Biochemist: The target is a bacterial RNA polymerase sigma-70 region 4 domain-containing protein: MDWEAKWQKLTPAQRLWLEVFGLQGLPDLDQRKVLSIVDSLPAREARVVRLKYGFEGTSSTLKEIGKKLIRADTGEIGVSKEIARLELKKALHRLKHPRRRKEWEEAKL

The starting nanobody, numbered sequentially along its chain, is: QVQLVESGGGSVQAGGSLRLSCAASGNTLSNYIVGWFRQAPGKEREGVAALAWGLDMTYYADSVKGRFTVSLDNAKNTVYLQMNSLKPEDTALYYCAARTPGDFDIVTDVGGYAYWGQGTQVTVSA

Modelled complex:
Amino acid sequence: MDWEAKWQKLTPAQRLWLEVFGLQGLPDLDQRKVLSIVDSLPAREARVVRLKYGFEGTSSTLKEIGKKLIRADTGEIGVSKEIARLELKKALHRLKHPRRRKEWEEAKL
Amino acid sequence: QVQLVESGGGSVQAGGSLRLSCAASGNTLSNYIVGWFRQAPGKEREGVAALAWGLDMTYYADSVKGRFTVSLDNAKNTVYLQMNSLKPEDTALYYCAARTPGDFDIVTDVGGYAYWGQGTQVTVSA
Repeated sequence: MDWEAKWQKLTPAQRLWLEVFGLQGLPDLDQRKVLSIVDSLPAREARVVRLKYGFEGTSSTLKEIGKKLIRADTGEIGVSKEIARLELKKALHRLKHPRRRKEWEEAKL
Repeated sequence: QVQLVESGGGSVQAGGSLRLSCAASGNTLSNYIVGWFRQAPGKEREGVAALAWGLDMTYYADSVKGRFTVSLDNAKNTVYLQMNSLKPEDTALYYCAARTPGDFDIVTDVGGYAYWGQGTQVTVSA
């Protein structure tokens, strides 16, 4: 199946699953339970995940996400795409942590 | 850790076909996202195709869509790039590359690929 077509058919929870767990299957997932896992992250990281994978509607690019984030050092709105990427990497790493395994299993339909 | 070796490059006339092979050792390619990249002289390296075999996901750049096909023979641990209807613009050094899973929406990003083959030259004459 065409890469973009398959990606667009995935739910936000399924897109996140692939990014956290990779090529280890693609289960049906309870969107509310997955979002509860996301919202257990630090608020900034949770927001990056919600925007990136479409939990708030259309998926955002890292550049678009960067424009919405507040700079920690100045309080001004707007960070680079690379800073947004780093925030996303931290979030995905936390979501993969073994302490969240039971929550992920419970999120499977 | 996976080691990649490309083969199958050569010279062909426009309209011809070639099949590139990328044999892997050290790990199974079905555990990776596999990409094909090309670089013409003076140009940046660009992604032309990618495969996540276990998810049945394939990517093709617009310039090669309908002409190129990526596939994996899991028993031989080998990825293929079938190139049909070749054009002079397809002349380049072709690389296979592998990456760990992740970043599924930016599969053409060269910087995401950790393992690279040596490259195989494809030359398409008018």

Where do they meet?

Structural biologist: All structures and binding effects here are predictions, not measurements. Binder residues from all three CDRs surround target W3. CDR2 pairs backbones with the target's N-terminus, while CDR2 and CDR3 cover target L18 and L23.

Biochemist: In CDR3, F104 packs against target W3, W7, L18, E19 and L23. Is F104Y an improvement?

Structural biologist: No, a large predicted regression, with no reliable pose. The added hydroxyl may fit poorly in these mostly nonpolar surroundings.

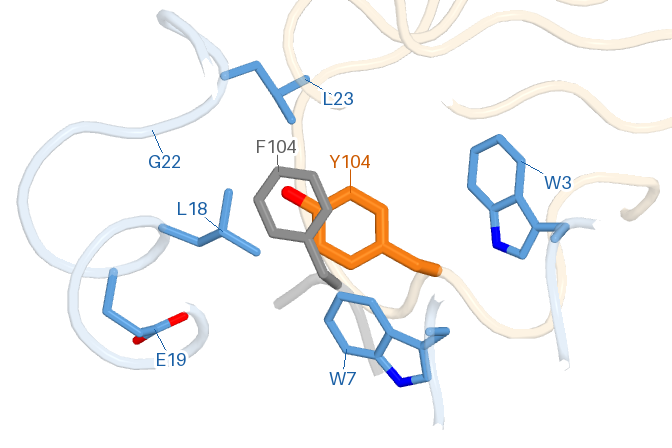
F104Y beside target W3, W7, L18 and E19, with the old side chain gray, the new orange and target residues blue. These views use one predicted model apiece and draw its polar contacts as dashes; some don't hold up in repeat predictions, and the text doesn't count them.

Biochemist: CDR2's L55 touches target L18 and L23 and hydrogen-bonds to K6 through its backbone; CDR3's V107 touches target W3. Which way does L55V+V107P move binding?

Structural biologist: Upward in the model, making this the working design. V55 keeps target L23, P107 keeps W3, and binder D103 gains a salt bridge to target R85. Proline may steady the loop, though this mutant cannot separate the two mutations.

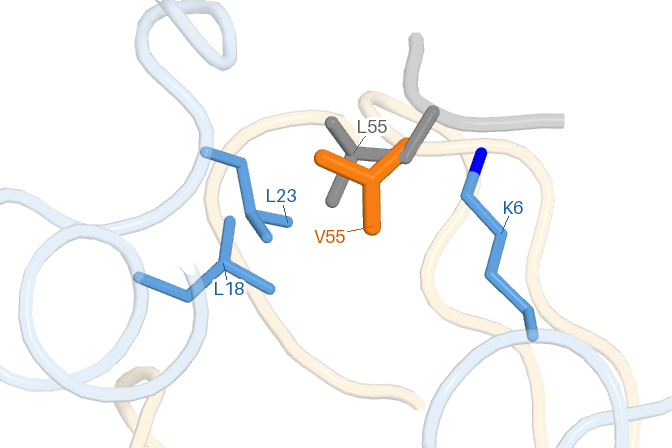
L55V with target K6, L18 and L23.

Biochemist: CDR3's P101 rests on target G22 and L23. Does P101W strengthen the hold?

Structural biologist: Yes, predicted binding strengthens, and this becomes the working design. W101 additionally reaches target W3, W7, L18 and E19, hydrogen-bonding to E19. Its broad indole seems to take over space from binder F104, which now packs only on target W3.

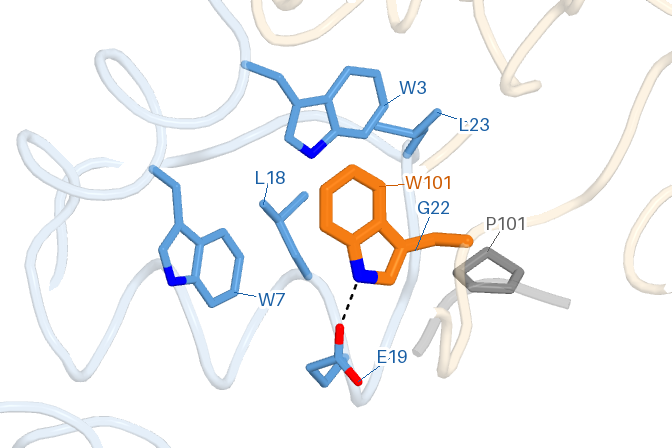
P101W with target W3, W7, L18 and E19.

Biochemist: CDR1's N31 grazes target L23. In CDR2, M57 packs on target W3, K6 and W7, and T58 pairs backbones with M1 and W3. Does N31Y+M57I+T58F improve things?

Structural biologist: No, predicted binding is far worse, with no dependable pose. Reshaping the paired stretch could be responsible, but no mutation is isolated.

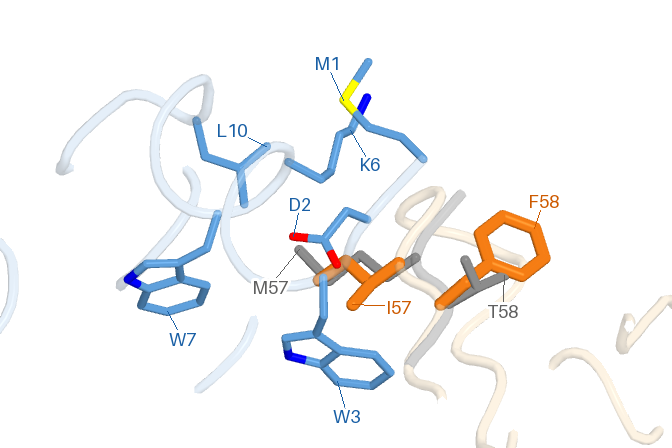
M57I+T58F overlaid on the earlier pose, near target M1, W3 and K6.

Biochemist: W101 spans the target's hydrophobic patch, while CDR3's T108 makes no lasting contact. What direction for W101V+T108S?

Structural biologist: Downward, by prediction. V101 only brushes target E19 and G22, and S108 stays uninvolved. Binder F104 regains target W7, apparently without making up for the missing indole.

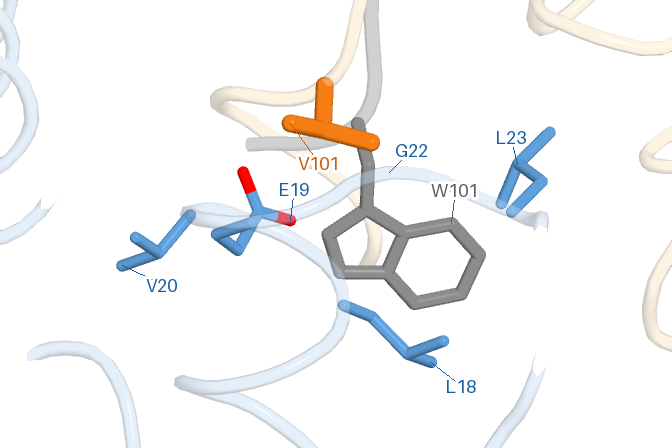
W101V near target E19 and G22, with the old binder overlaid on the new pose.

Biochemist: CDR2's A50 skims target W3, and V55 now contacts target L18, L23 and L26. Does A50K+V55D tighten binding?

Structural biologist: No, it is predicted to be much weaker, and no convincing pose emerges. Both mutations bring charge to nonpolar surfaces, where shedding water is probably costly.

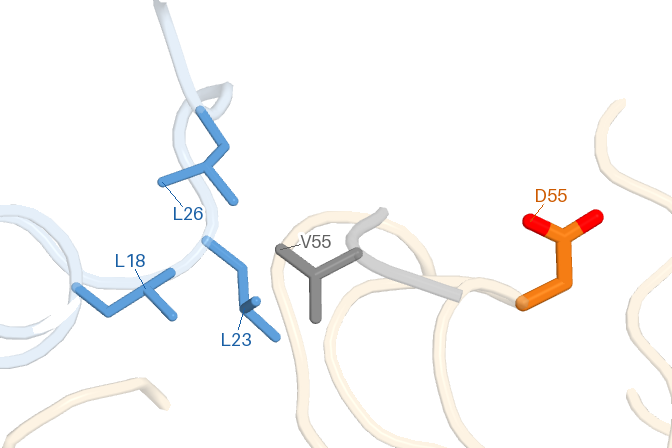
V55D overlaid on the earlier pose, by target L18, L23 and L26.

Biochemist: CDR2's Y59 lies against target W3. Is Y59W a step forward?

Structural biologist: No, a predicted step back. W59 still touches target W3, but binder W101 loses target W7 as F104 gains it. The larger ring may disturb neighboring packing.

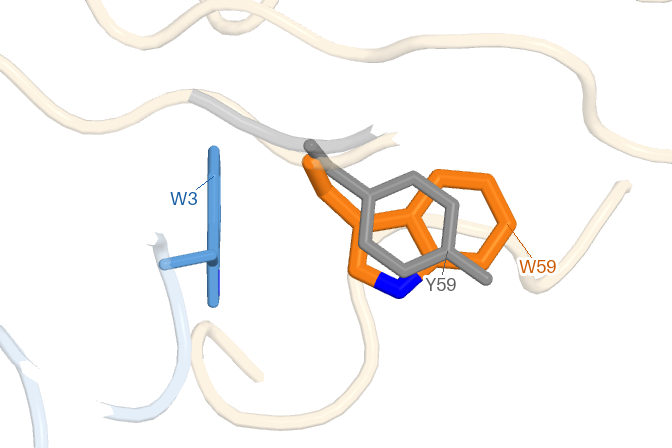
Y59W with target W3.

Biochemist: CDR3's D103 now hardly touches target R85. Where does D103M take binding?

Structural biologist: Neither way, in the model. M103 finds target L88 and L92, plausible partners for methionine, but the working design stays unchanged.

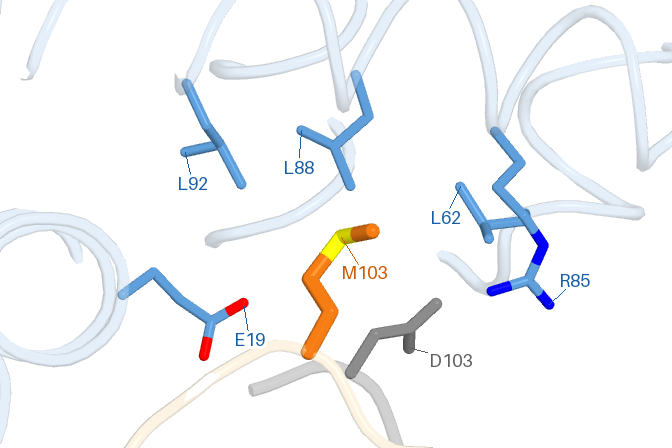
D103M with target R85, L88 and L92.

Biochemist: W101 covers the patch and P107 touches target W3. Does W101L+P107W give a firmer grip?

Structural biologist: No, the predicted grip is far weaker, with no trustworthy pose. Leucine may underfill the patch, or tryptophan may crowd target W3.

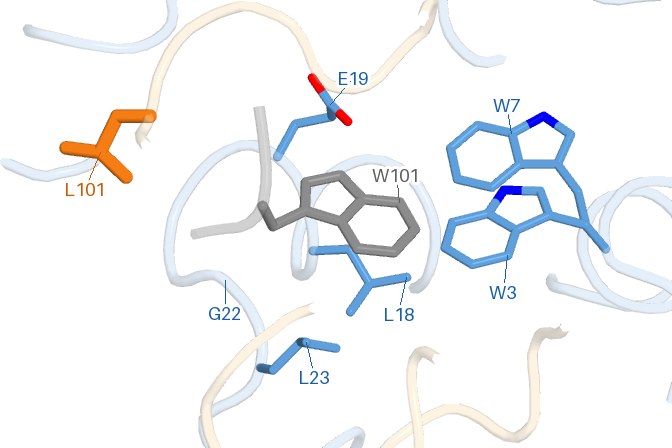
W101L overlaid on the earlier pose, among target W3, W7, L18 and E19.

Biochemist: F104 packs only on target W3. Is F104M better?

Structural biologist: Neither better nor worse in predicted binding, so it is not kept. M104 maintains that contact, suggesting a ring is unnecessary here once W101 is present.

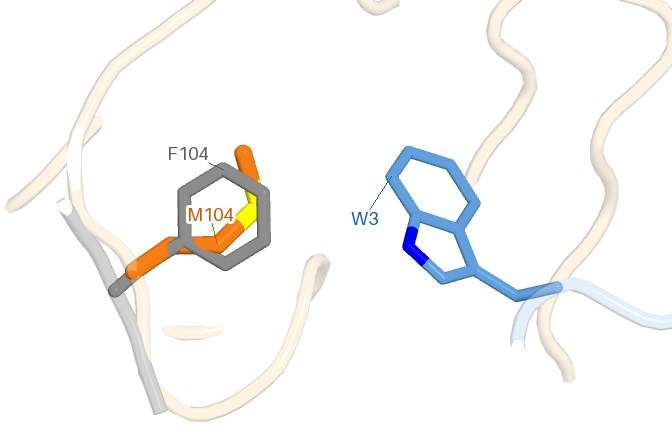
F104M with target W3.

Biochemist: V55 meets the target's leucines, T58 its N-terminal backbone, and F104 its W3. Which direction for V55S+T58S+F104S?

Structural biologist: Steeply downward in the prediction, without a credible pose. Small polar serines presumably remove too much nonpolar surface, though the blame cannot be divided.

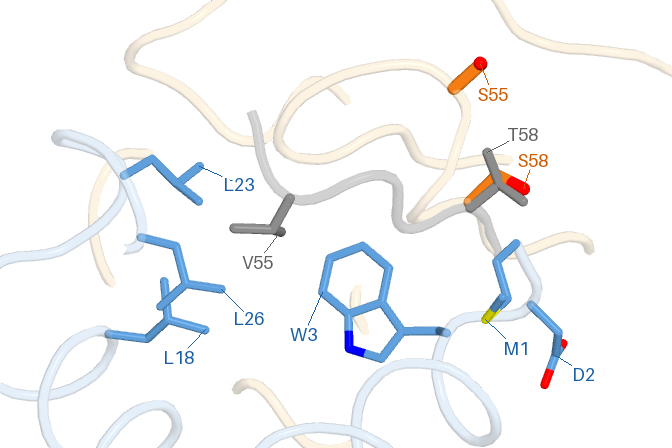
V55S+T58S overlaid on the earlier pose, near target M1, W3 and L23.

Biochemist: Take W101 on the patch and P107 on target W3 again. Does W101V+P107V strengthen binding?

Structural biologist: No, computed binding weakens greatly. V107 retains target W3, but V101 reaches only E19 and G22, and binder V55 loses target L18. Valine again looks too small for position 101.

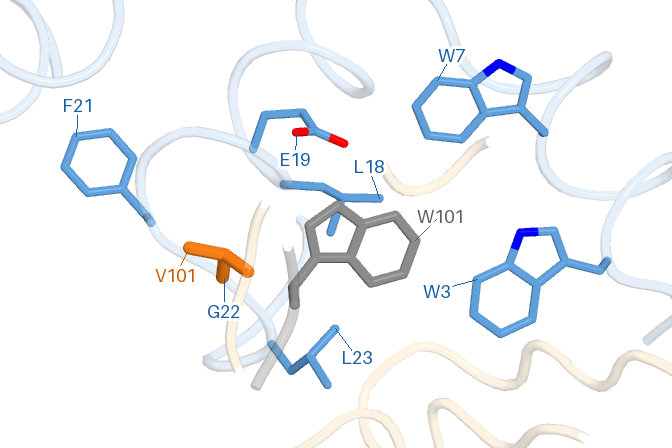
W101V with target L18, E19 and G22.

Biochemist: Is P107V alone, at that same target W3 contact, an improvement?

Structural biologist: No, a predicted regression, although V107 still touches target W3. Contacts don't explain it; proline's restraint on the loop backbone might.

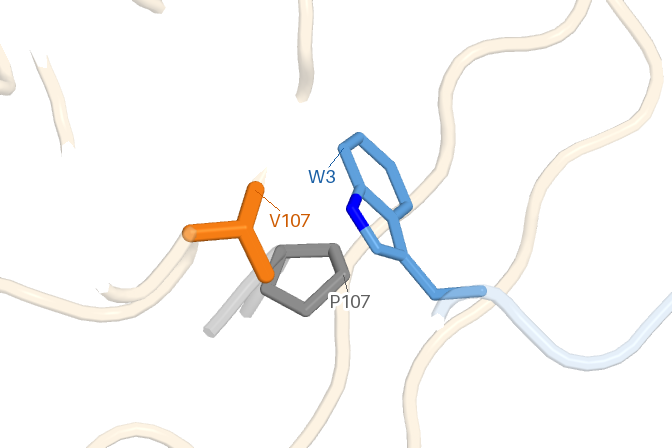
P107V with target W3.

Biochemist: CDR1's I33 also packs on target W3. How does I33D shift binding?

Structural biologist: Sharply downward in the model, leaving no reliable pose. A carboxylate is probably a poor substitute for hydrocarbon against that indole.

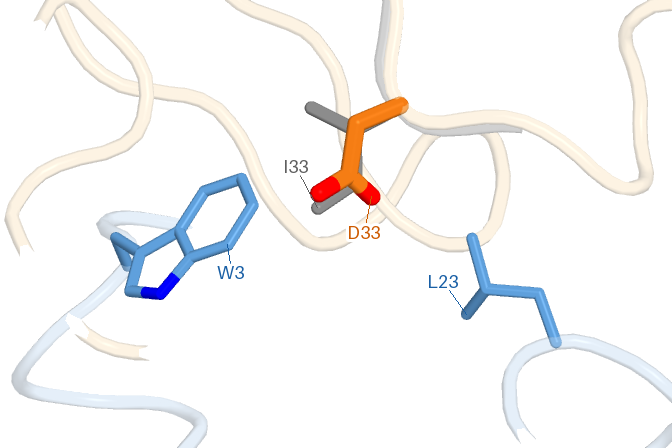
I33D overlaid on the earlier pose, near target W3 and L23.

Biochemist: CDR2's D56 hydrogen-bonds to target M1's backbone through both main chain and side chain. Does D56L strengthen the hold?

Structural biologist: No, the predicted hold weakens. L56 preserves the main-chain bond but cannot make the other, which likely accounts for the loss.

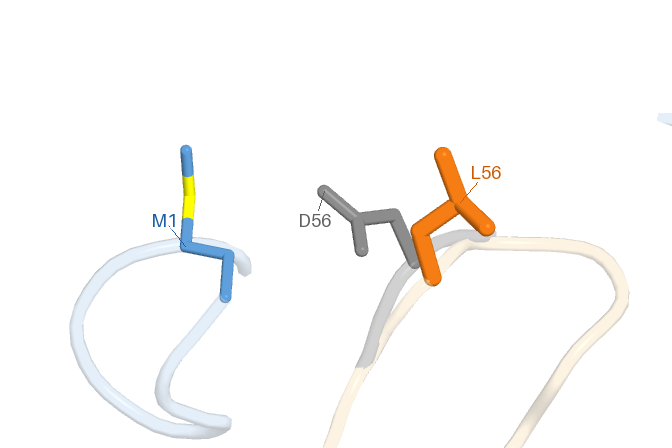
D56L with target M1.

Biochemist: M57 nestles against target W3, K6 and W7. Does M57L improve on it?

Structural biologist: No, predicted binding is far worse, and the pose becomes uncertain. Leucine is hydrophobic too, so the site probably needs methionine's flexible, unbranched shape.

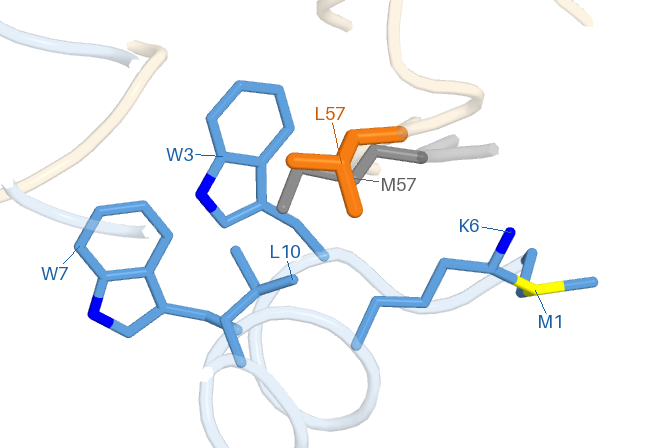
M57L with target W3, K6 and W7.

Biochemist: CDR2's A52 packs on target W3 and L23, and T58 bonds to the target's N-terminal backbone. Which way for A52V+T58H?

Structural biologist: Far downward, as modeled, with no dependable pose. Either larger side chain could crowd the area around target W3.

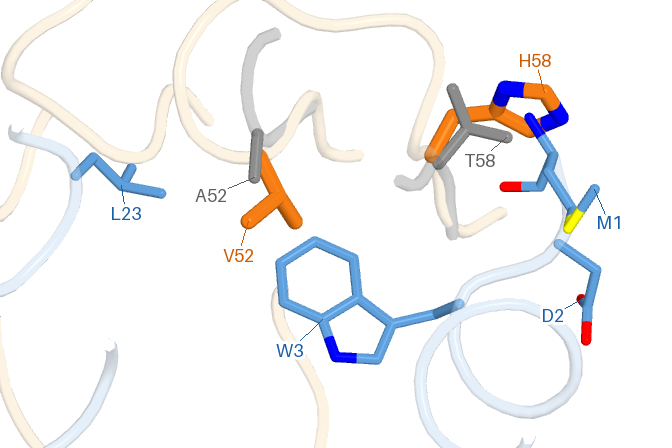
A52V+T58H overlaid on the earlier pose, near target M1, W3 and L23.

Biochemist: N31 grazes target L23, D103 grazes R85, and F104 packs on W3. Does N31K+D103M+F104M bind more firmly?

Structural biologist: Yes, predicted binding strengthens, giving a new working design. M103 lies along target R85, L88 and K89, M104 keeps W3, and K31 scarcely reaches L23. Each methionine is neutral alone and N31K is never isolated, so the credit goes to the combination.

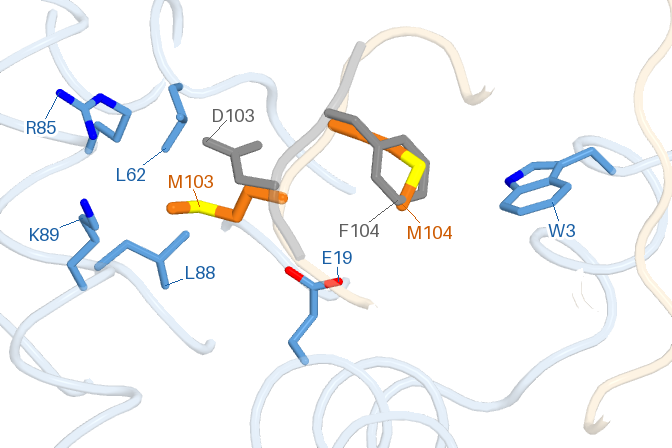
D103M+F104M with target W3, R85, L88 and K89.

Biochemist: A52 touches target W3, W101 fills the patch, and CDR3's G102 brushes target E19. Is A52F+W101R+G102I an improvement?

Structural biologist: No, a large predicted regression. F52 contacts target W3 and L23, and I102 reaches W7 and L18, but R101 packs only on E19. Those additions apparently cannot replace the indole.

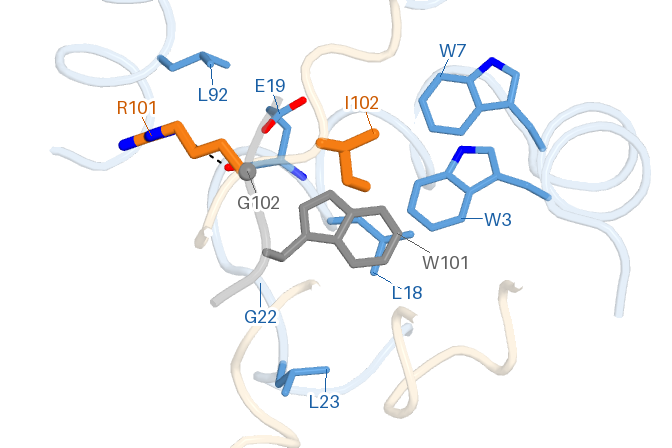
W101R+G102I with target W7, L18 and E19.

Biochemist: Which design comes out best overall?

Structural biologist: The one carrying N31K+L55V+P101W+D103M+F104M+V107P, with a confidently modeled interface and far better predicted binding than the start: QVQLVESGGGSVQAGGSLRLSCAASGNTLSKYIVGWFRQAPGKEREGVAALAWGVDMTYYADSVKGRFTVSLDNAKNTVYLQMNSLKPEDTALYYCAARTWGMMDIPTDVGGYAYWGQGTQVTVSA

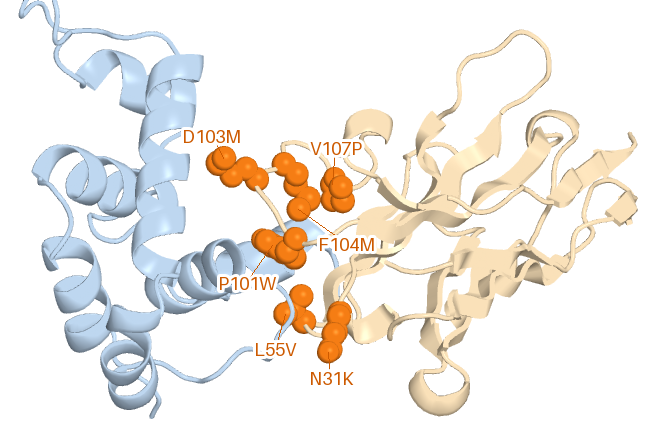
The final complex, target pale blue and binder pale orange, with side chains differing from the start as orange spheres.

Biochemist: So what does this target want?

Structural biologist: The predictions favor a close-fitting, largely nonpolar enclosure for target W3, built from binder I33, A52, M57, Y59, P107 and either phenylalanine or methionine at 104. They favor tryptophan at 101 to span target W3, W7, L18 and L23 while hydrogen-bonding to E19, and a compact hydrophobe at 55 against the target's leucines. Binder D56 and T58 should keep their hydrogen bonds to the target's N-terminal backbone. Methionine at 103 suits the target helix around L88, though it helps only in combination.

They disfavor charge against the nonpolar surfaces, branching at 57, extra bulk at 59 and losing proline at 107. Every mutant replacing W101 or T58 also fares worse, though always with other mutations present.